Mutating a minibinder against a surface-adhesin protein E-like target

The target was a surface-adhesin protein E-like domain-containing protein from Burkholderiaceae, possibly a single domain of it. Its binding site was a largely hydrophobic face of beta strands, bordered by a helix and by loops carrying several acidic residues.

Target sequence: MNRILAIGAFLLLSSASAIASDWVQVFTNPAEAISVDTDSIARSGDNINAWTRTVLTVETDVQLGRPAKEVRTQYIADCQGRTLLVNALMFYDAQGNVLASLPPEQDAPAVVVPGTAGEFILRAVCNKG

Starting minibinder, 87 residues: SEEEKKKLLKKIKDLYASTISDGDEKKADEFMKLFNSGSPNTLLIGKKLFKYLAKKKYPDDKELLKEIKDLLDEYEILWNKIKAEAQ

This is the structural model for those sequences.
Amino acid sequence: MNRILAIGAFLLLSSASAIASDWVQVFTNPAEAISVDTDSIARSGDNINAWTRTVLTVETDVQLGRPAKEVRTQYIADCQGRTLLVNALMFYDAQGNVLASLPPEQDAPAVVVPGTAGEFILRAVCNKG
Amino acid sequence: SEEEKKKLLKKIKDLYASTISDGDEKKADEFMKLFNSGSPNTLLIGKKLFKYLAKKKYPDDKELLKEIKDLLDEYEILWNKIKAEAQ
């Protein structure tokens, strides 16, 4: 007896592929607008991970085949130590195509300088609203 | 100082031109826009991008990759120091 239709409906109803994003702008100047995906904020051990999006006001030809318009950065935030570390970085053109996906590096976390974009990112990630 | 900042920026541009853009100074000027915005975020993006492009083009030249990394880290440290002092 075939119960396959029930199994198929169960898999479709899981909706695991329907991922929502909530981009909240946290910084802007004449060159860029930076947003944090507040739905991506998640604790990872003693740190907090989050995705950010930088939209460049002017497309920049940086030898990736097409001009870059948007950069998505995954940060690892140490809220107590007030540091940020880049864990992933992806470049997009104006049409949303991926131009490059940069691997993680073995760099040390960077201390956030007050009054800079990093401070606004840290506040949004660590306060979660 | 601003003089030290300008000196490092010239070094970064010259190194990019000689390595990534094969002597094409116009392409290096385009890249340097990431450092001229006055934002530590676009500076970070430019730093990561230069290192990525250099690793792609010169994967086995560990001395060059270290030279690029060290120069970019030196500029980032100076930039952060100047920004903190202006606060």

Nothing was assayed; all structures and effects on binding were model predictions.

At the start, binder helix 3 lay across the strands, with Leu44, Ile45 and Leu49 against target residues including Val71, Val86 and Phe91. Binder Ser39 and Asn41 hydrogen-bonded to target Glu32, while binder Lys48 and Lys51 formed salt bridges with target Glu105 and Asp107. Each variant was made by mutating the best design so far and was compared with it.

The first variant, S39Y with N80M, was a better predicted binder, and both mutations were kept. In a binder loop, position 39 traded its hydrogen bond to target Glu32 for a backbone bond to target Thr116. On helix 4, Met80 only grazed target Val111 and Val113, whereas asparagine had rested against the latter. Binder Leu44, Trp79 and Lys83 gained contacts, so the benefit may have been indirect, and neither mutation could be credited alone.

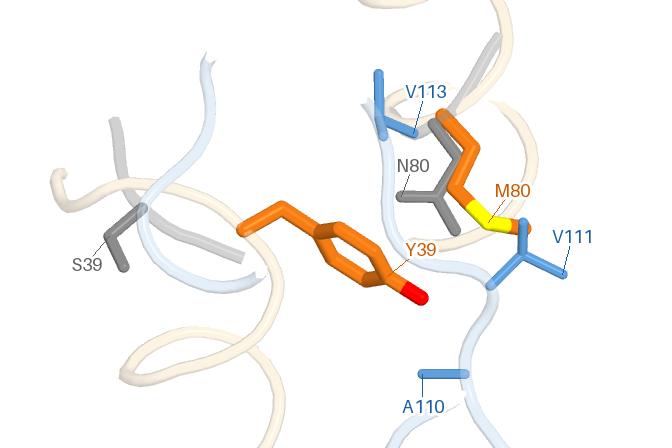
S39Y and N80M near target Ala110, Val111 and Val113, with the old binder laid onto the new pose, old side chains gray, new ones orange and target residues blue. Only one of the repeated predictions is pictured each time, with dashes for its possible hydrogen bonds; the text goes by what most predictions agree on, which may be fewer bonds.

Y52W left predicted binding about the same and was not kept. On helix 3, tyrosine had touched target Leu102 and Pro103, while tryptophan met target Ala100 and Leu102. Binder Lys48 gained contacts nearby, but both it and Lys51 lost salt bridges to target Glu105, suggesting an even trade.

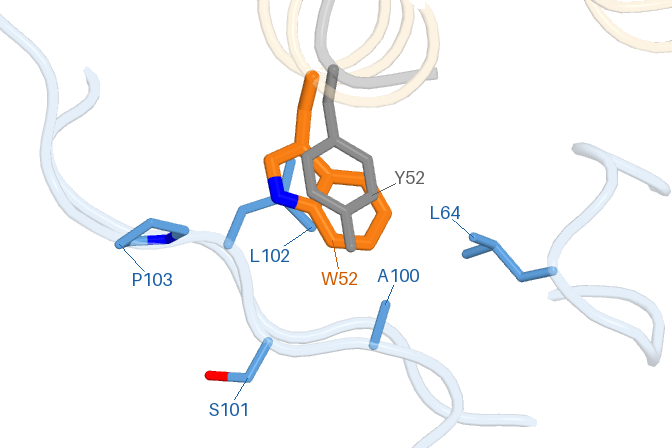
Y52W beside target Ala100, Leu102 and Pro103.

P40D was predicted to stabilize the complex and gave the best design so far. At the start of binder helix 3, proline had simply leaned on target Gly118. Aspartate sat against target Thr116 and Ala117 and hydrogen-bonded to the backbone of target Ala117 and Gly118. Backbone NH groups at the beginning of a helix often lack partners, so the carboxylate probably helped by capping this target helix.

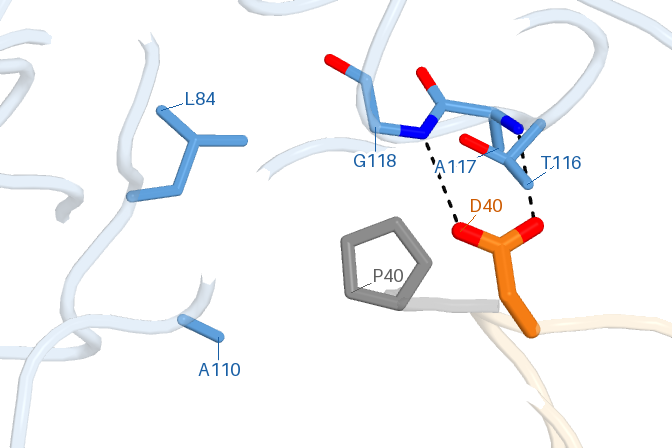
P40D beside target Thr116, Ala117 and Gly118.

K83L was predicted to weaken binding and was dropped. Lysine on helix 4 had stretched along target Val113, Gly115 and Thr116, whereas leucine scarcely reached that loop. The shorter, branched side chain seemed to follow this surface less well.

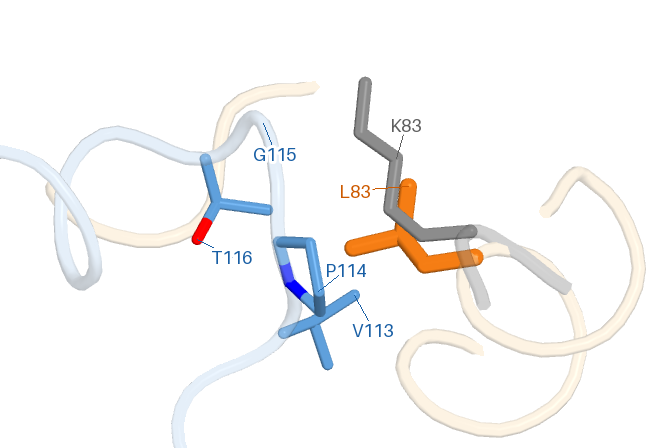
K83L by the target loop from Val113 to Thr116.

Combining M80W and K83F made no real difference to predicted binding, and neither was retained. Both rings lay against target Val113 and Thr116, but position 83 no longer met target Gly115, and binder Gln87 lost its hydrogen bond to the backbone of target Pro114. Extra bulk on helix 4 apparently just exchanged contacts.

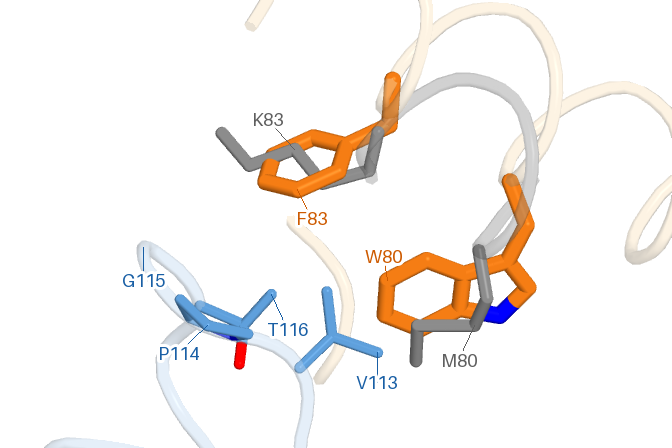
M80W and K83F with target Val113, Pro114, Gly115 and Thr116.

The variant carrying F31I and D40T was a far poorer predicted binder and was discarded. Phe31 on binder helix 2 had touched target Val62, and binder Asp40 had bonded to the target helix. Neither replacement held a steady contact, and the binder shifted on the target. Threonine lacks aspartate's charge, making loss of the cap a plausible cause, although removing the aromatic ring may also have mattered.

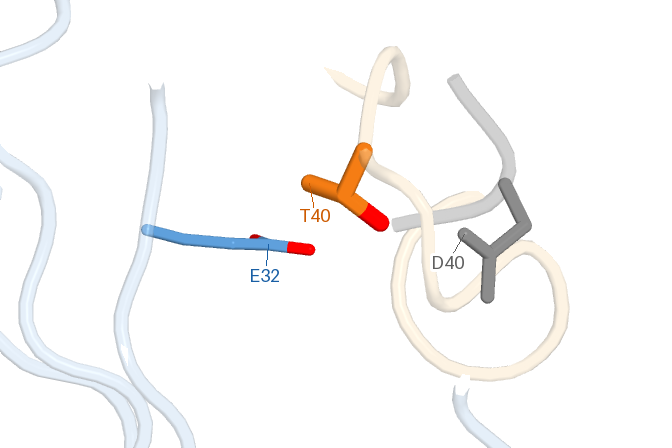
D40T and target Glu32, with the old binder laid onto the new pose.

With K83M, predicted binding was essentially unchanged, so lysine stayed. Like leucine, methionine only brushed target Val113 and Thr116, so reduced contact there could not by itself explain the leucine result. Methionine's flexibility, or new contacts between binder Glu30 and target Asp61, may have compensated.

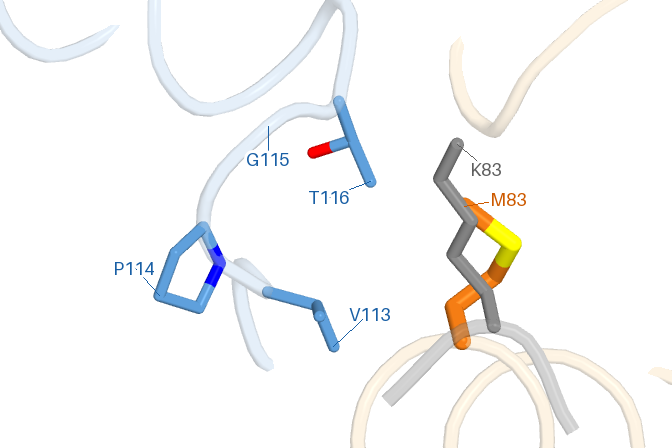
K83M alongside target residues Val113 to Thr116.

N41D together with Q87H was predicted to destabilize the complex, and the pair was set aside. Binder Asn41 had hydrogen-bonded to target Glu32 and Thr54. Aspartate kept the threonine bond but put a negative charge beside the glutamate. At the binder's C-terminus, histidine still touched target Pro114 but lost glutamine's bond to its backbone. Charge repulsion was a likely contributor, though the two effects were not separated.

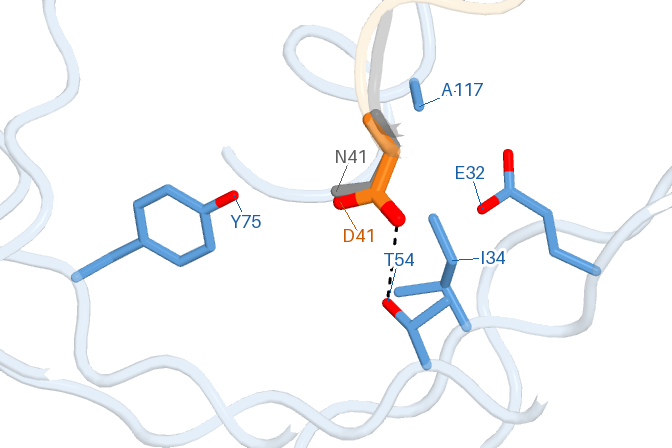
N41D among target Glu32, Ile34, Thr54 and Tyr75.

Next came Y39S, which was predicted to strengthen binding and was carried forward. Tyrosine had by now settled against target Asn29, Pro30 and Ala31; the restored serine recovered its hydrogen bond to target Glu32. With binder Asp40 present, a small hydrogen-bond donor appeared to suit this loop better than a ring. Belonging to a successful pair had not made tyrosine the lasting choice.

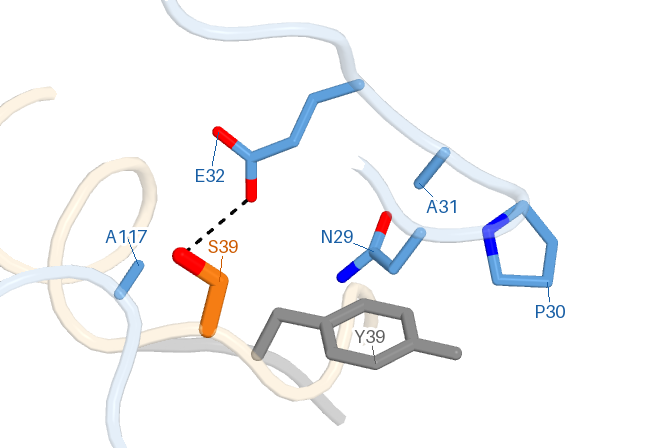
Y39S near target Asn29, Pro30, Ala31 and Glu32.

F31W with K33R gave a comparable predicted binder and was not adopted. On helix 2, tryptophan made only glancing contact with target Asp61 and Val62, where phenylalanine had rested on the valine. Position 33 moved from target Thr60 to Val58 and bonded to the backbone of target Glu59. These changes may have offset each other.

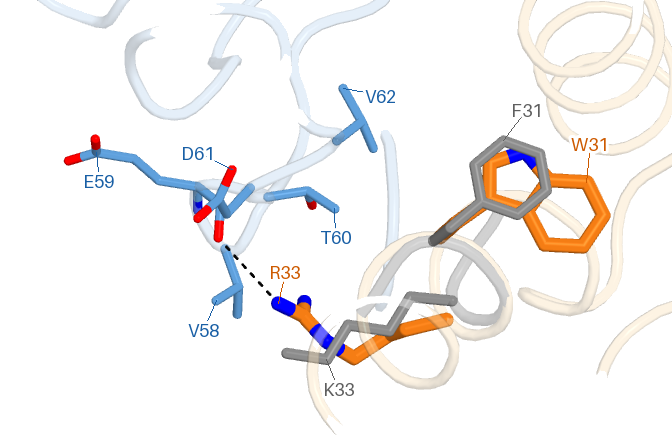
F31W and K33R along target residues Val58 to Val62.

Predicted binding also held level with L44A and L53F, which were not kept. On helix 3, alanine gave up most of leucine's contact with target Val86 and Ala110. Phenylalanine fitted against target Val62, Gln63 and Leu64, which binder Leu53 had hardly reached. Hydrophobic contact gained in one place possibly repaid its loss in another.

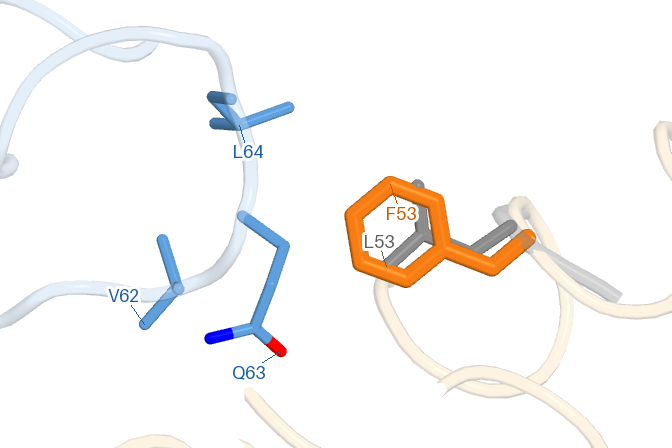
L53F beside target Val62, Gln63 and Leu64.

I45V had no appreciable effect on predicted binding, and isoleucine remained. Both side chains reached from helix 3 to target Val71, Leu89 and Phe91, suggesting that this hydrophobic patch accepted a slightly smaller branched residue.

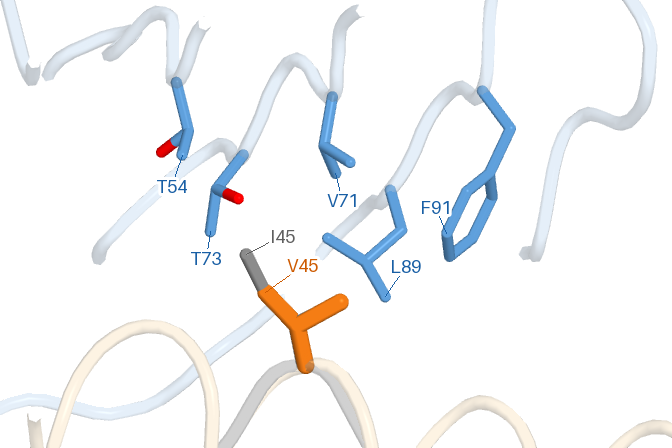
I45V with target Val71, Leu89 and Phe91.

I20V was predicted to be neutral and was left out. Binder Ile20 on helix 1 had made a backbone hydrogen bond to target Gln63, which valine merely skimmed. That bond seemed to contribute little.

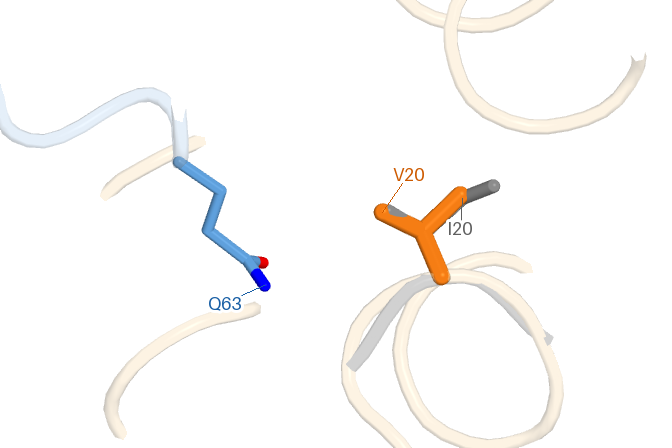
I20V near target Gln63.

E30D paired with M80N left the predicted stability of the complex much as it was, and neither was taken forward. Glutamate on helix 2 had touched target Asp61. Aspartate added a bond to that residue's backbone and contact with target Thr60, but brought the two negative charges close, perhaps cancelling the gain. Binder position 80 met target Val113 with either side chain.

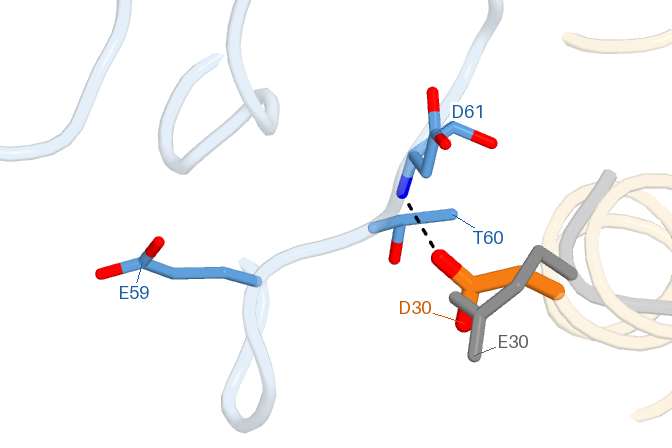
E30D by target Glu59, Thr60 and Asp61.

M80N with A84E was an equivalent predicted binder, so the best design so far stood. Asparagine again preserved methionine's contact with target Val113, and glutamate reached the same valine more fully than alanine had. A charged side chain presumably gained little from that nonpolar neighbor.

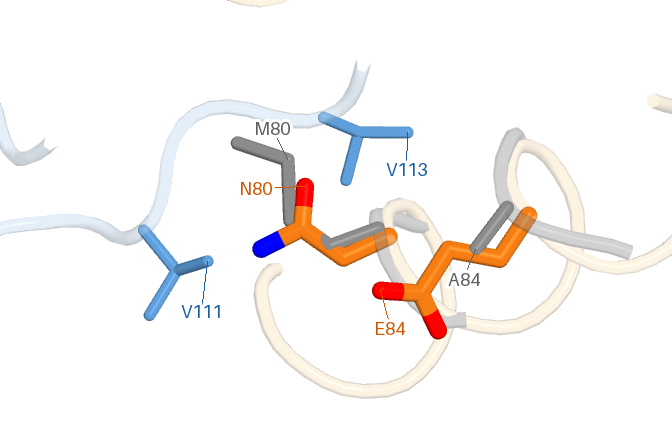
M80N and A84E near target Val111 and Val113.

D40L with Q87D was predicted to weaken binding and was rejected. Leucine touched target Ala110 but could not reproduce aspartate's hydrogen bonds to target Thr116, Ala117 and Gly118. Binder Asp87 lost the bond to target Pro114 and most of its contact there. Either loss could have contributed.

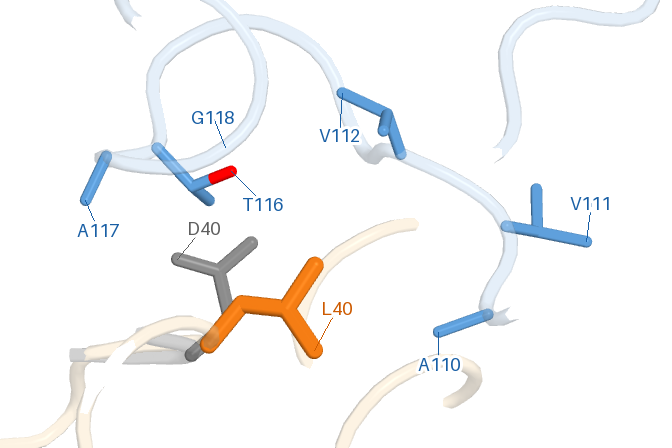
D40L among target Ala110, Thr116, Ala117 and Gly118.

The best design overall was the one produced by Y39S. It differed from the start only by P40D and N80M, yet was a far better predicted binder, with a confidently modelled interface.

Final sequence: SEEEKKKLLKKIKDLYASTISDGDEKKADEFMKLFNSGSDNTLLIGKKLFKYLAKKKYPDDKELLKEIKDLLDEYEILWMKIKAEAQ

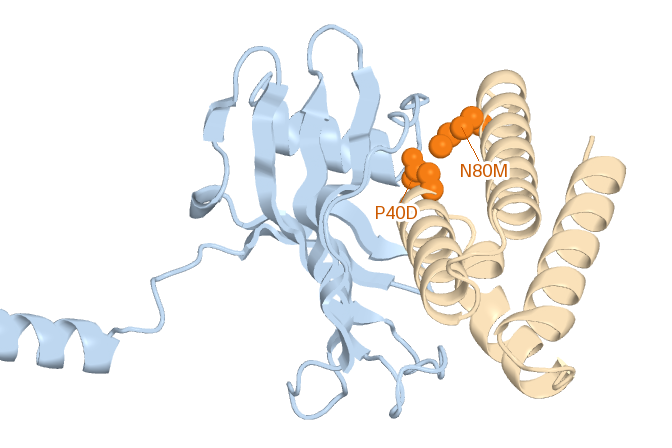
The final complex, with the target pale blue, the binder pale orange and the side chains changed by P40D and N80M as orange spheres.

Taken together, the predictions favored a binder whose helix 3 carried the interface, with closely matched polar groups at its start. The clearest preferences, each supported by a single mutation, were binder Asp40 facing the backbone of target Ala117 and Gly118, and the adjacent Ser39 bonding to target Glu32. Neutral Asn41 completed that binder cluster. Further along, the modelled interface relied on hydrophobic binder residues at 44, 45 and 49, with isoleucine or valine acceptable at 45, an aromatic ring at 52, and lysines at 48 and 51 opposite target Asp107. Binder positions 48, 49 and 51 were never mutated, so their roles rested on contacts alone.

The binder's flanking helices were more tolerant: aromatic residues at 31, methionine or asparagine at 80, and lysine or methionine at 83 all appeared in comparable predicted binders, and Met80 was never shown to help on its own. The predictions argued against leucine at binder position 83. On the less certain evidence of paired mutations, they also argued against replacing Asp40 with threonine or leucine, placing an acid at 41 beside target Glu32, removing the ring at 31, or exchanging Gln87 for histidine or aspartate.